# Changes to a minibinder against an ArsR family regulator

The target is an ArsR family transcriptional regulator from Halobacteria.

Target sequence: MSDTAPEGFEDPFAEQRRIRELLSQETRHLIIQLILGHPAHLVSLAELDYMIPKNEAAILDQLERLRKADILDVYVHEPNASTRNLPSKFWGPTERGVEILYEHNFLRGVPIARAVYEETKKSERVMRHEGAPRPDLPQGVTDALEFDEPESETPNAR

Starting binder sequence: EEEEEDDDDDDDDDEQEKQMRIQLIRLLMKATMFMQEHPEGDDEMVKEIVEAIKKMIRKANADAKQ

Predicted starting complex, target first:
Amino acid sequence: MSDTAPEGFEDPFAEQRRIRELLSQETRHLIIQLILGHPAHLVSLAELDYMIPKNEAAILDQLERLRKADILDVYVHEPNASTRNLPSKFWGPTERGVEILYEHNFLRGVPIARAVYEETKKSERVMRHEGAPRPDLPQGVTDALEFDEPESETPNAR
Amino acid sequence: EEEEEDDDDDDDDDEQEKQMRIQLIRLLMKATMFMQEHPEGDDEMVKEIVEAIKKMIRKANADAKQ
Repeated sequence: MSDTAPEGFEDPFAEQRRIRELLSQETRHLIIQLILGHPAHLVSLAELDYMIPKNEAAILDQLERLRKADILDVYVHEPNASTRNLPSKFWGPTERGVEILYEHNFLRGVPIARAVYEETKKSERVMRHEGAPRPDLPQGVTDALEFDEPESETPNAR
Repeated sequence: EEEEEDDDDDDDDDEQEKQMRIQLIRLLMKATMFMQEHPEGDDEMVKEIVEAIKKMIRKANADAKQ
């Protein structure tokens, strides 16, 4: 298995295999579902660490893999950096990520993920992160989510 | 690596609450994987699953109080 393809042609099967492998791992699956279920589709690392029974470094490693594959990206809210105990970095989908996740049926579970998110008891720290100001998703991402999500609600992207 | 420095970790971590979270996240994983594997399902099936999950969570919370 190699990601260093030397040929000059596109190989759609290589990309398809890479995406399937990327999306079939339990921690990455949970990360994606928790992000999609969040009302703003943007979550801090601490919010993910609270829900996923893995250490923070392991979660960050999986986030970076999803970012390198252009499924997720990090979005920065600079004003938070000057406020103690607030996150400034939030993980959310890219436009391409939304398209891929739709094709792989990840968006069908969003109401389930939202219900779990809403019913979970949260610590004070996690509630501070949940209430923290966060950036707007790019318009292309917001548009893709509105088209593909069954609920038609777009959290705070406007 | 580290994105920002918070003042501490999870200082109100209750072991019972942690175990409940672990069960909820496992339930989330199984339910969303089921939806991925059954594209023939419709919106009504999703609504039924959501309501069943909410009921299970609320019942578990109520039972914890005895």

All structures and outcomes here are computed predictions, with no binding measurements behind them.

## E17N and L24A

Following E17N and L24A, predicted binding is enhanced. Binder Glu17 forms a salt bridge with target Lys121. The shorter, neutral Asn17 still rests against that lysine and hydrogen bonds to its backbone and to target Tyr50. Binder position 24 only grazes the target with either side chain. The new hydrogen bonds may explain the gain, though neither change is tested alone. Both carry forward.

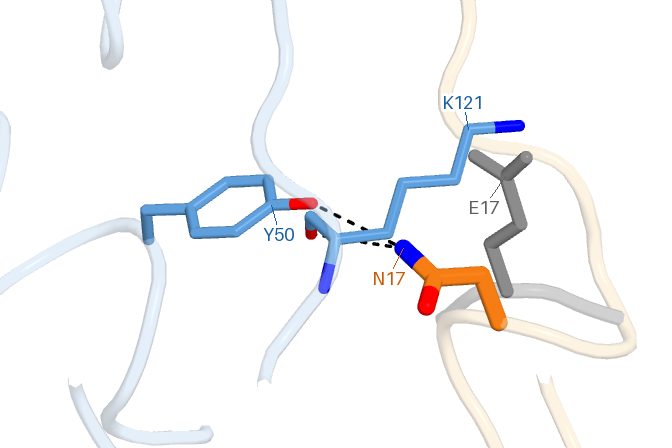
E17N beside target Tyr50 and Lys121, with the old side chain gray, the new one orange and target residues blue. These views use one predicted model apiece and draw its polar contacts as dashes; a bond that most other predictions lack is treated as absent in the text.

## K54M and N61D

The predicted effect of K54M and N61D is weaker binding than the best design so far. Binder Met54 keeps the lysine's contacts with target Ala115 and Glu119, but Asp61 loses the asparagine's hydrogen bond to the Glu119 backbone. Both changes also make the binder more negative near this glutamate, which is plausibly unfavorable.

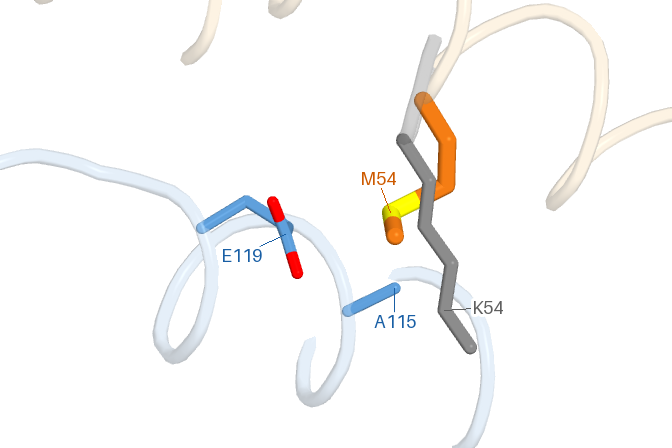
K54M beside target Ala115 and Glu119.

## R21W, I25T, P39Q and V46Y

If the binder takes on R21W, I25T, P39Q and V46Y, the complex is expected to form far less readily. Beforehand, binder Arg21 hydrogen bonds to target Tyr50, and binder Ile25 sits against target Leu30, Leu34 and Met51. The binder's Pro39 and Val46 meet target Arg108 and Pro111, respectively. The variant cannot be placed reliably, so its contacts are unknown. Removing the arginine and putting polar threonine on a hydrophobic patch are both possible causes.

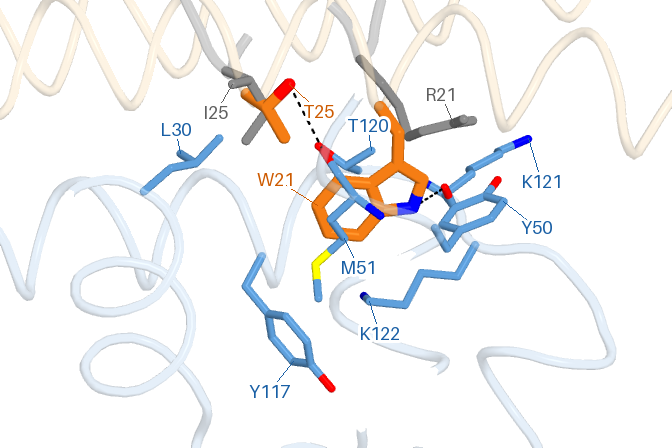
R21W and I25T among target residues including Leu30, Tyr50, Met51 and Thr120.

## D7L, Q36F, K54E and N61R

The variant with D7L, Q36F, K54E and N61R is predicted to be a worse binder. Binder Phe36 reaches new target residues, including Leu23 and Ser24, but gives up hydrogen bonds to target His104 and Asn105. Binder Glu54 puts a negative charge beside target Glu119, a likely source of repulsion. The binder's Arg61 keeps the bond to that glutamate's backbone, and its Leu7 makes no lasting contact.

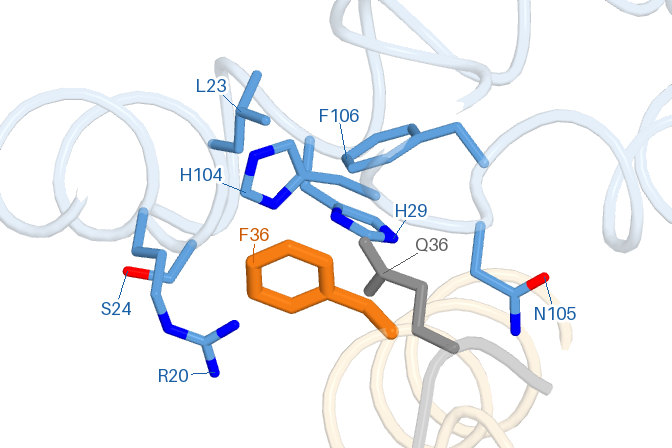
Q36F among target residues including Leu23, Ser24, His104, Asn105 and Phe106.

## Q36M

With Q36M, the modelled complex seems about as tightly bound. Binder Met36 loses the glutamine's hydrogen bond to the target His104 backbone, but still lies against target Asn105 and Phe106 and bonds to Asn105 through its own backbone. The lost bond therefore appears dispensable. The best design so far keeps Gln36.

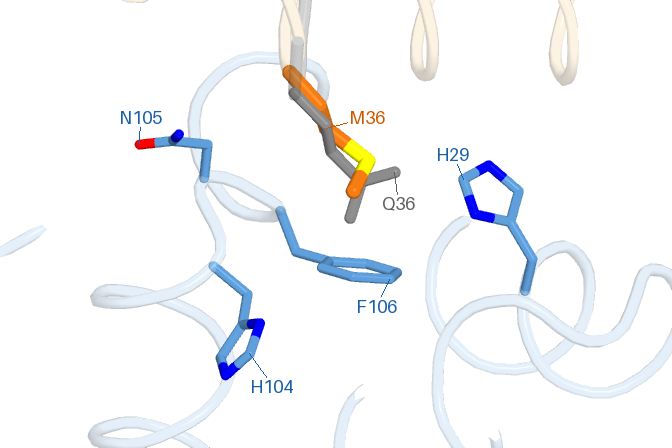
Q36M beside target His29, His104, Asn105 and Phe106.

## E2D and D8S

The E2D and D8S substitutions are roughly neutral for predicted affinity and are not kept. Both lie in the binder's acidic N-terminal tail, where position 2 has no stable partner. Binder Ser8 loses the aspartate's salt bridge to target Arg128, which apparently contributes little.

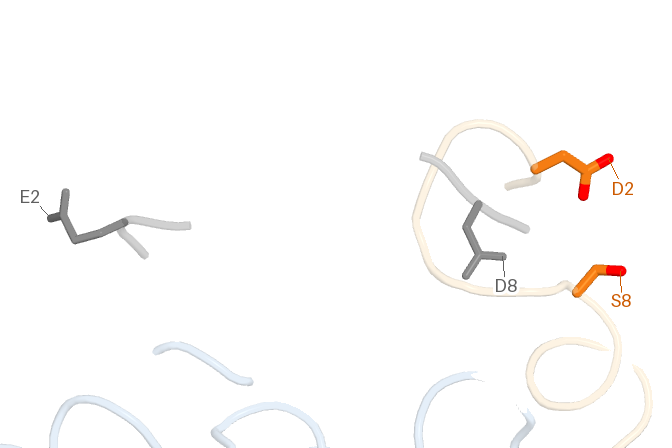
D8S and E2D, with the old binder laid onto the new pose and no target residue near enough to draw.

## D42I

Following D42I, predicted binding is reduced. Either side chain at this binder loop position only brushes target Arg108, but neighboring binder Gly41 loses its backbone hydrogen bond to that arginine. The cost may thus come from a disturbed loop, despite a new contact between binder Asp13 and target Tyr50.

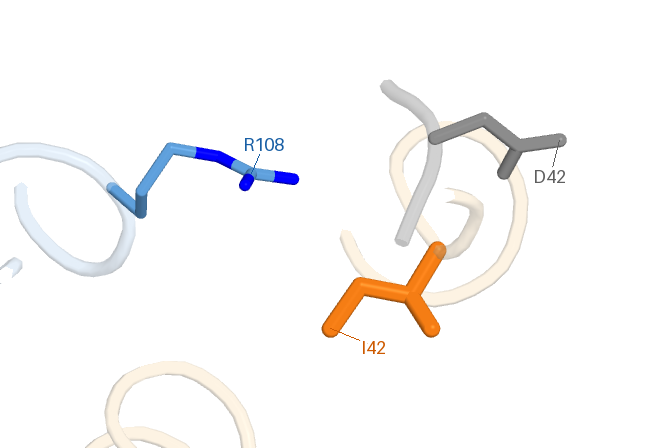
D42I beside target Arg108.

## D6N, A31I, M33Q and I57K

The expected effect of D6N, A31I, M33Q and I57K is much weaker binding. Binder Asn6 loses the aspartate's salt bridge to target Arg125. The binder's Ile31, Gln33 and Lys57 touch target Ile112, His29 and Glu119, respectively, and the lysine adds a hydrogen bond to the glutamate's backbone. However, the binder shifts, losing contacts with target Leu34 and elsewhere. Extra bulk at binder position 31 could be responsible, but it is not tested separately.

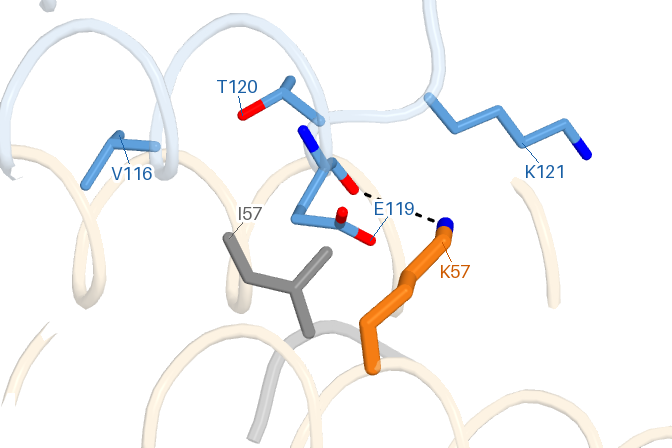
I57K beside target Val116, Glu119, Thr120 and Lys121.

## G41V

If the binder undergoes G41V, the complex is predicted to form more readily. Binder Val41 makes the same backbone hydrogen bond to target Arg108 as glycine, while binder Pro39 loses its bond to that arginine and binder Ala31 leaves target Ile112. These contacts do not explain the gain, although valine may stiffen the loop. G41V carries forward.

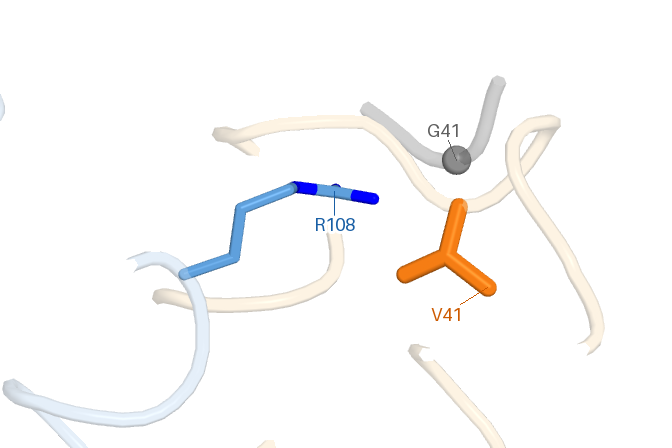
G41V beside target Arg108.

## R21F, A24V, L28K and M35D

Together, R21F, A24V, L28K and M35D give a far worse predicted binder, with no dependable placement on the target. In the best design so far, Leu28 nestles among target Leu34, Ile112 and Ala113, where burying a charged lysine should be costly. Binder Phe21 cannot reproduce the arginine's hydrogen bonds to target Tyr50, and binder Asp35 replaces a methionine lying along target Arg108. The separate effects cannot be told apart.

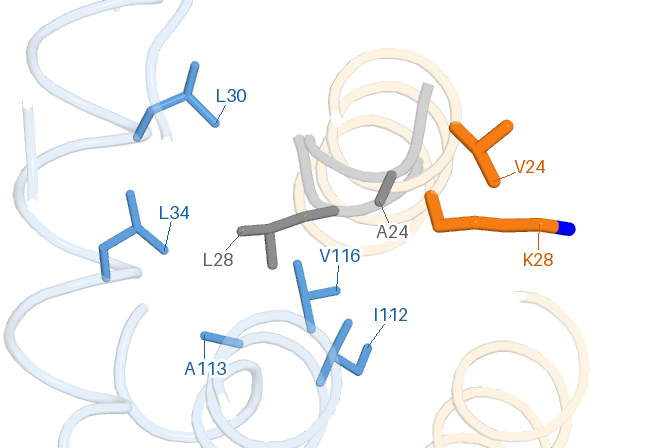
L28K and A24V laid onto the earlier design's pose, with target Leu30, Leu34, Ile112, Ala113 and Val116.

## N17S and A24M

With N17S and A24M, the modelled complex seems more loosely bound. Binder Ser17 loses the asparagine's hydrogen bonds to target Tyr50 and Lys121, perhaps because it is too short. Binder Met24 only skims target Val116 and Thr120. This again favors pairing Asn17 with Ala24 in the binder, without showing which matters more.

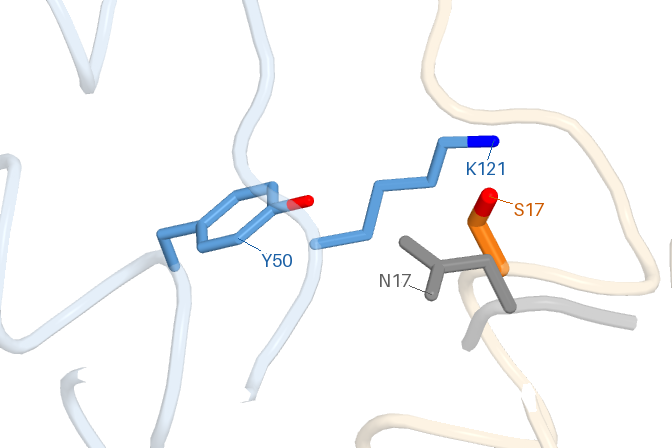
N17S beside target Tyr50 and Lys121.

## D8N, D13A, R21N and D43E

The D8N, D13A, R21N and D43E substitutions reduce predicted affinity. Binder Asn21 still bonds to the target Tyr50 backbone, but lacks the arginine's bond to the tyrosine side chain and its packing against target Tyr50 and Met51. Binder Asn8 drops the salt bridge to target Arg128, binder Glu43 meets target Pro155, and the pose moves. Since losing that salt bridge is tolerated in the D8S variant, the shorter reach at position 21 is the likelier cause.

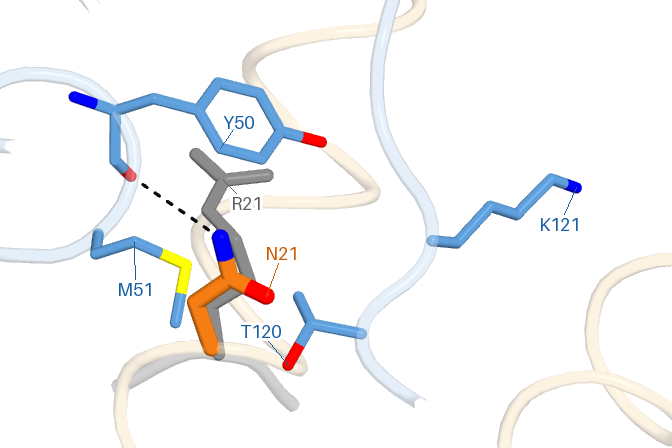
R21N beside target Tyr50, Met51, Thr120 and Lys121.

## R21W and I22M

Following R21W and I22M, predicted binding is greatly reduced. Binder Trp21 spreads over target Tyr50, Met51, Tyr117, Thr120 and Lys122 and bonds to the target Lys121 backbone, while binder Met22 settles against target Pro53. Yet the arginine's hydrogen bonds to Tyr50 disappear and the binder shifts. Broader packing seems a poor replacement for those polar contacts.

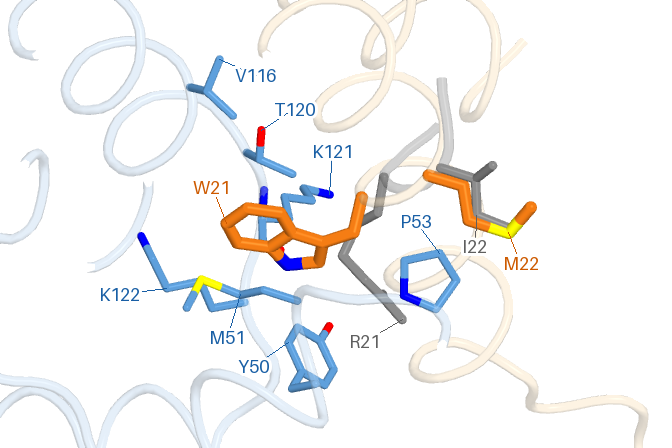
R21W and I22M among target residues including Tyr50, Met51, Pro53 and Lys121.

## D7S and V50A

The computed effect of D7S and V50A is that binding stays about the same. Binder position 7 has no steady partner, and binder Ala50 touches target Pro111 and Ile112 just as valine does, so a small side chain appears sufficient there. Neither change is kept.

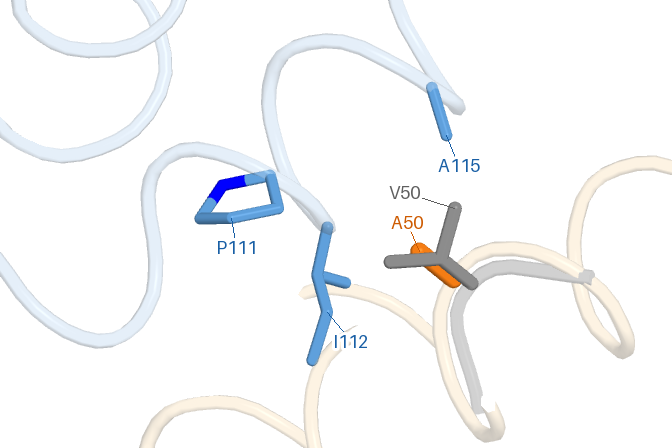
V50A beside target Pro111, Ile112 and Ala115.

## D7G, R21K, T32E and P39E

If the binder acquires D7G, R21K, T32E and P39E, the complex is expected to form much less readily. Binder Lys21 preserves the positive charge and the bond to the target Tyr50 backbone, but not the bond to its side chain. Binder Glu32 loses the threonine's hydrogen bond to target His29 and brings a charge to the edge of the hydrophobic patch. The binder's Ile25 and Leu28 both leave target Leu34, suggesting that the center of the interface loosens.

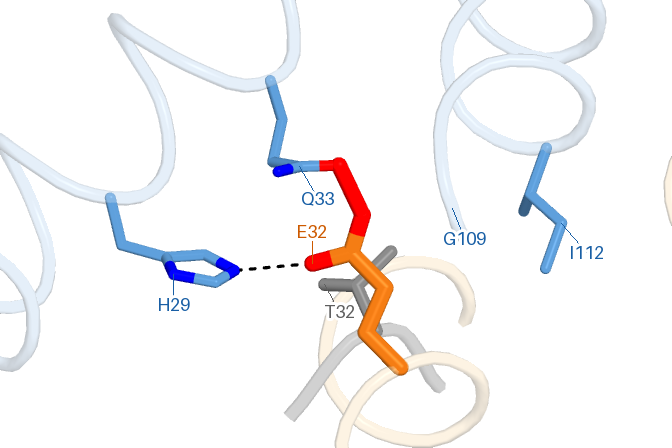
T32E beside target His29, Gln33, Gly109 and Ile112.

## I25M, M29Y, M35V and V46I

The combination of I25M, M29Y, M35V and V46I makes a better predicted binder. Binder Met25 keeps the isoleucine's partners and also reaches target Ile52. Binder Tyr29 stays on target Glu26 and trades target Leu30 for His29. Binder Val35 adds a backbone hydrogen bond to target Arg108, and binder Ile46 remains on target Pro111.

Nearby, binder Leu28 picks up target Leu30 and Val116. Fuller hydrophobic packing may outweigh the hydrogen bonds lost from binder Asn17 to target Tyr50 and from binder Gln36 to target His104. All four changes carry forward, and none can be credited alone.

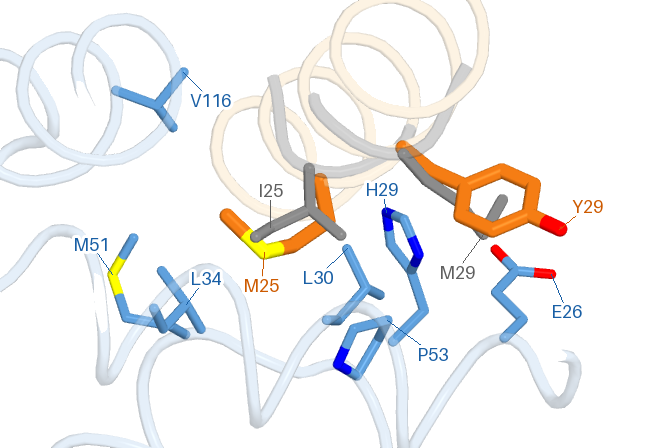
I25M and M29Y among target residues including Glu26, His29, Leu30, Leu34 and Met51.

## E5G and H38N

With E5G and H38N, the modelled complex seems about as tightly bound. Binder position 5 has no lasting contact, and binder position 38 bonds to target Arg108 through its backbone, which either residue can supply. Neither change is kept.

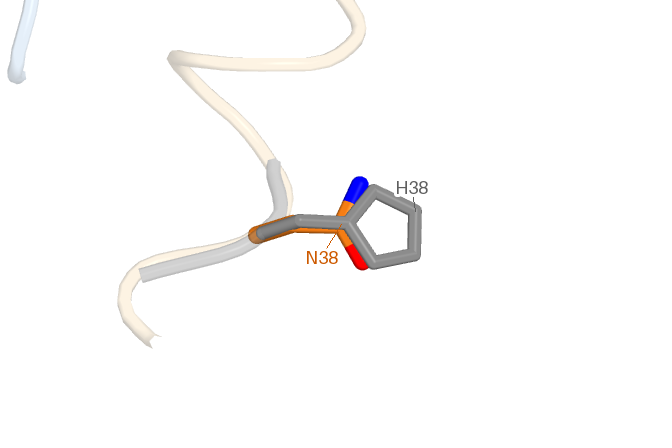
H38N, with no target residue close enough to draw.

## The final design

The best design overall combines E17N, L24A, I25M, M29Y, M35V, G41V and V46I. It is predicted to bind far better than the starting design, with a confidently modelled interface.

Final binder sequence: EEEEEDDDDDDDDDEQNKQMRIQAMRLLYKATMFVQEHPEVDDEMIKEIVEAIKKMIRKANADAKQ

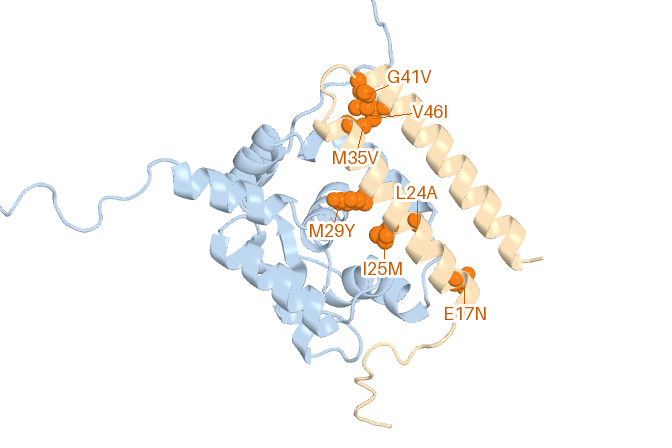
The whole final complex, with the target pale blue, the binder pale orange and side chains that differ from the start as orange spheres.

## What this target wants from a binder

The predictions favor a first helix with a hydrophobic center: binder Met25 and Leu28 together cover target Leu30, Leu34, Met51, Ile112 and Val116. Polar contacts flank it. Binder Arg21 bonds to both the backbone and side chain of target Tyr50, and every variant replacing it fares worse, though always alongside other changes. Binder Thr32 bonds to target His29, and binder Asn17, favored together with a small Ala24, sits by target Lys121.

Target Arg108 is held largely by the binder's backbone, with valine preferred over glycine at loop position 41 and aspartate over isoleucine at 42. The second helix offers nonpolar residues at 46, 49 and 50 to target Pro111 and Ile112, and positive Lys54 and Arg58 to target Glu119.

The predictions tolerate several changes in the binder's tail, as well as methionine at 36, asparagine at 38 and alanine at 50. Judging from combined changes, they argue against replacing Arg21, putting polar or charged residues at 25 or 28, placing glutamate at 32, or adding negative charge near target Glu119.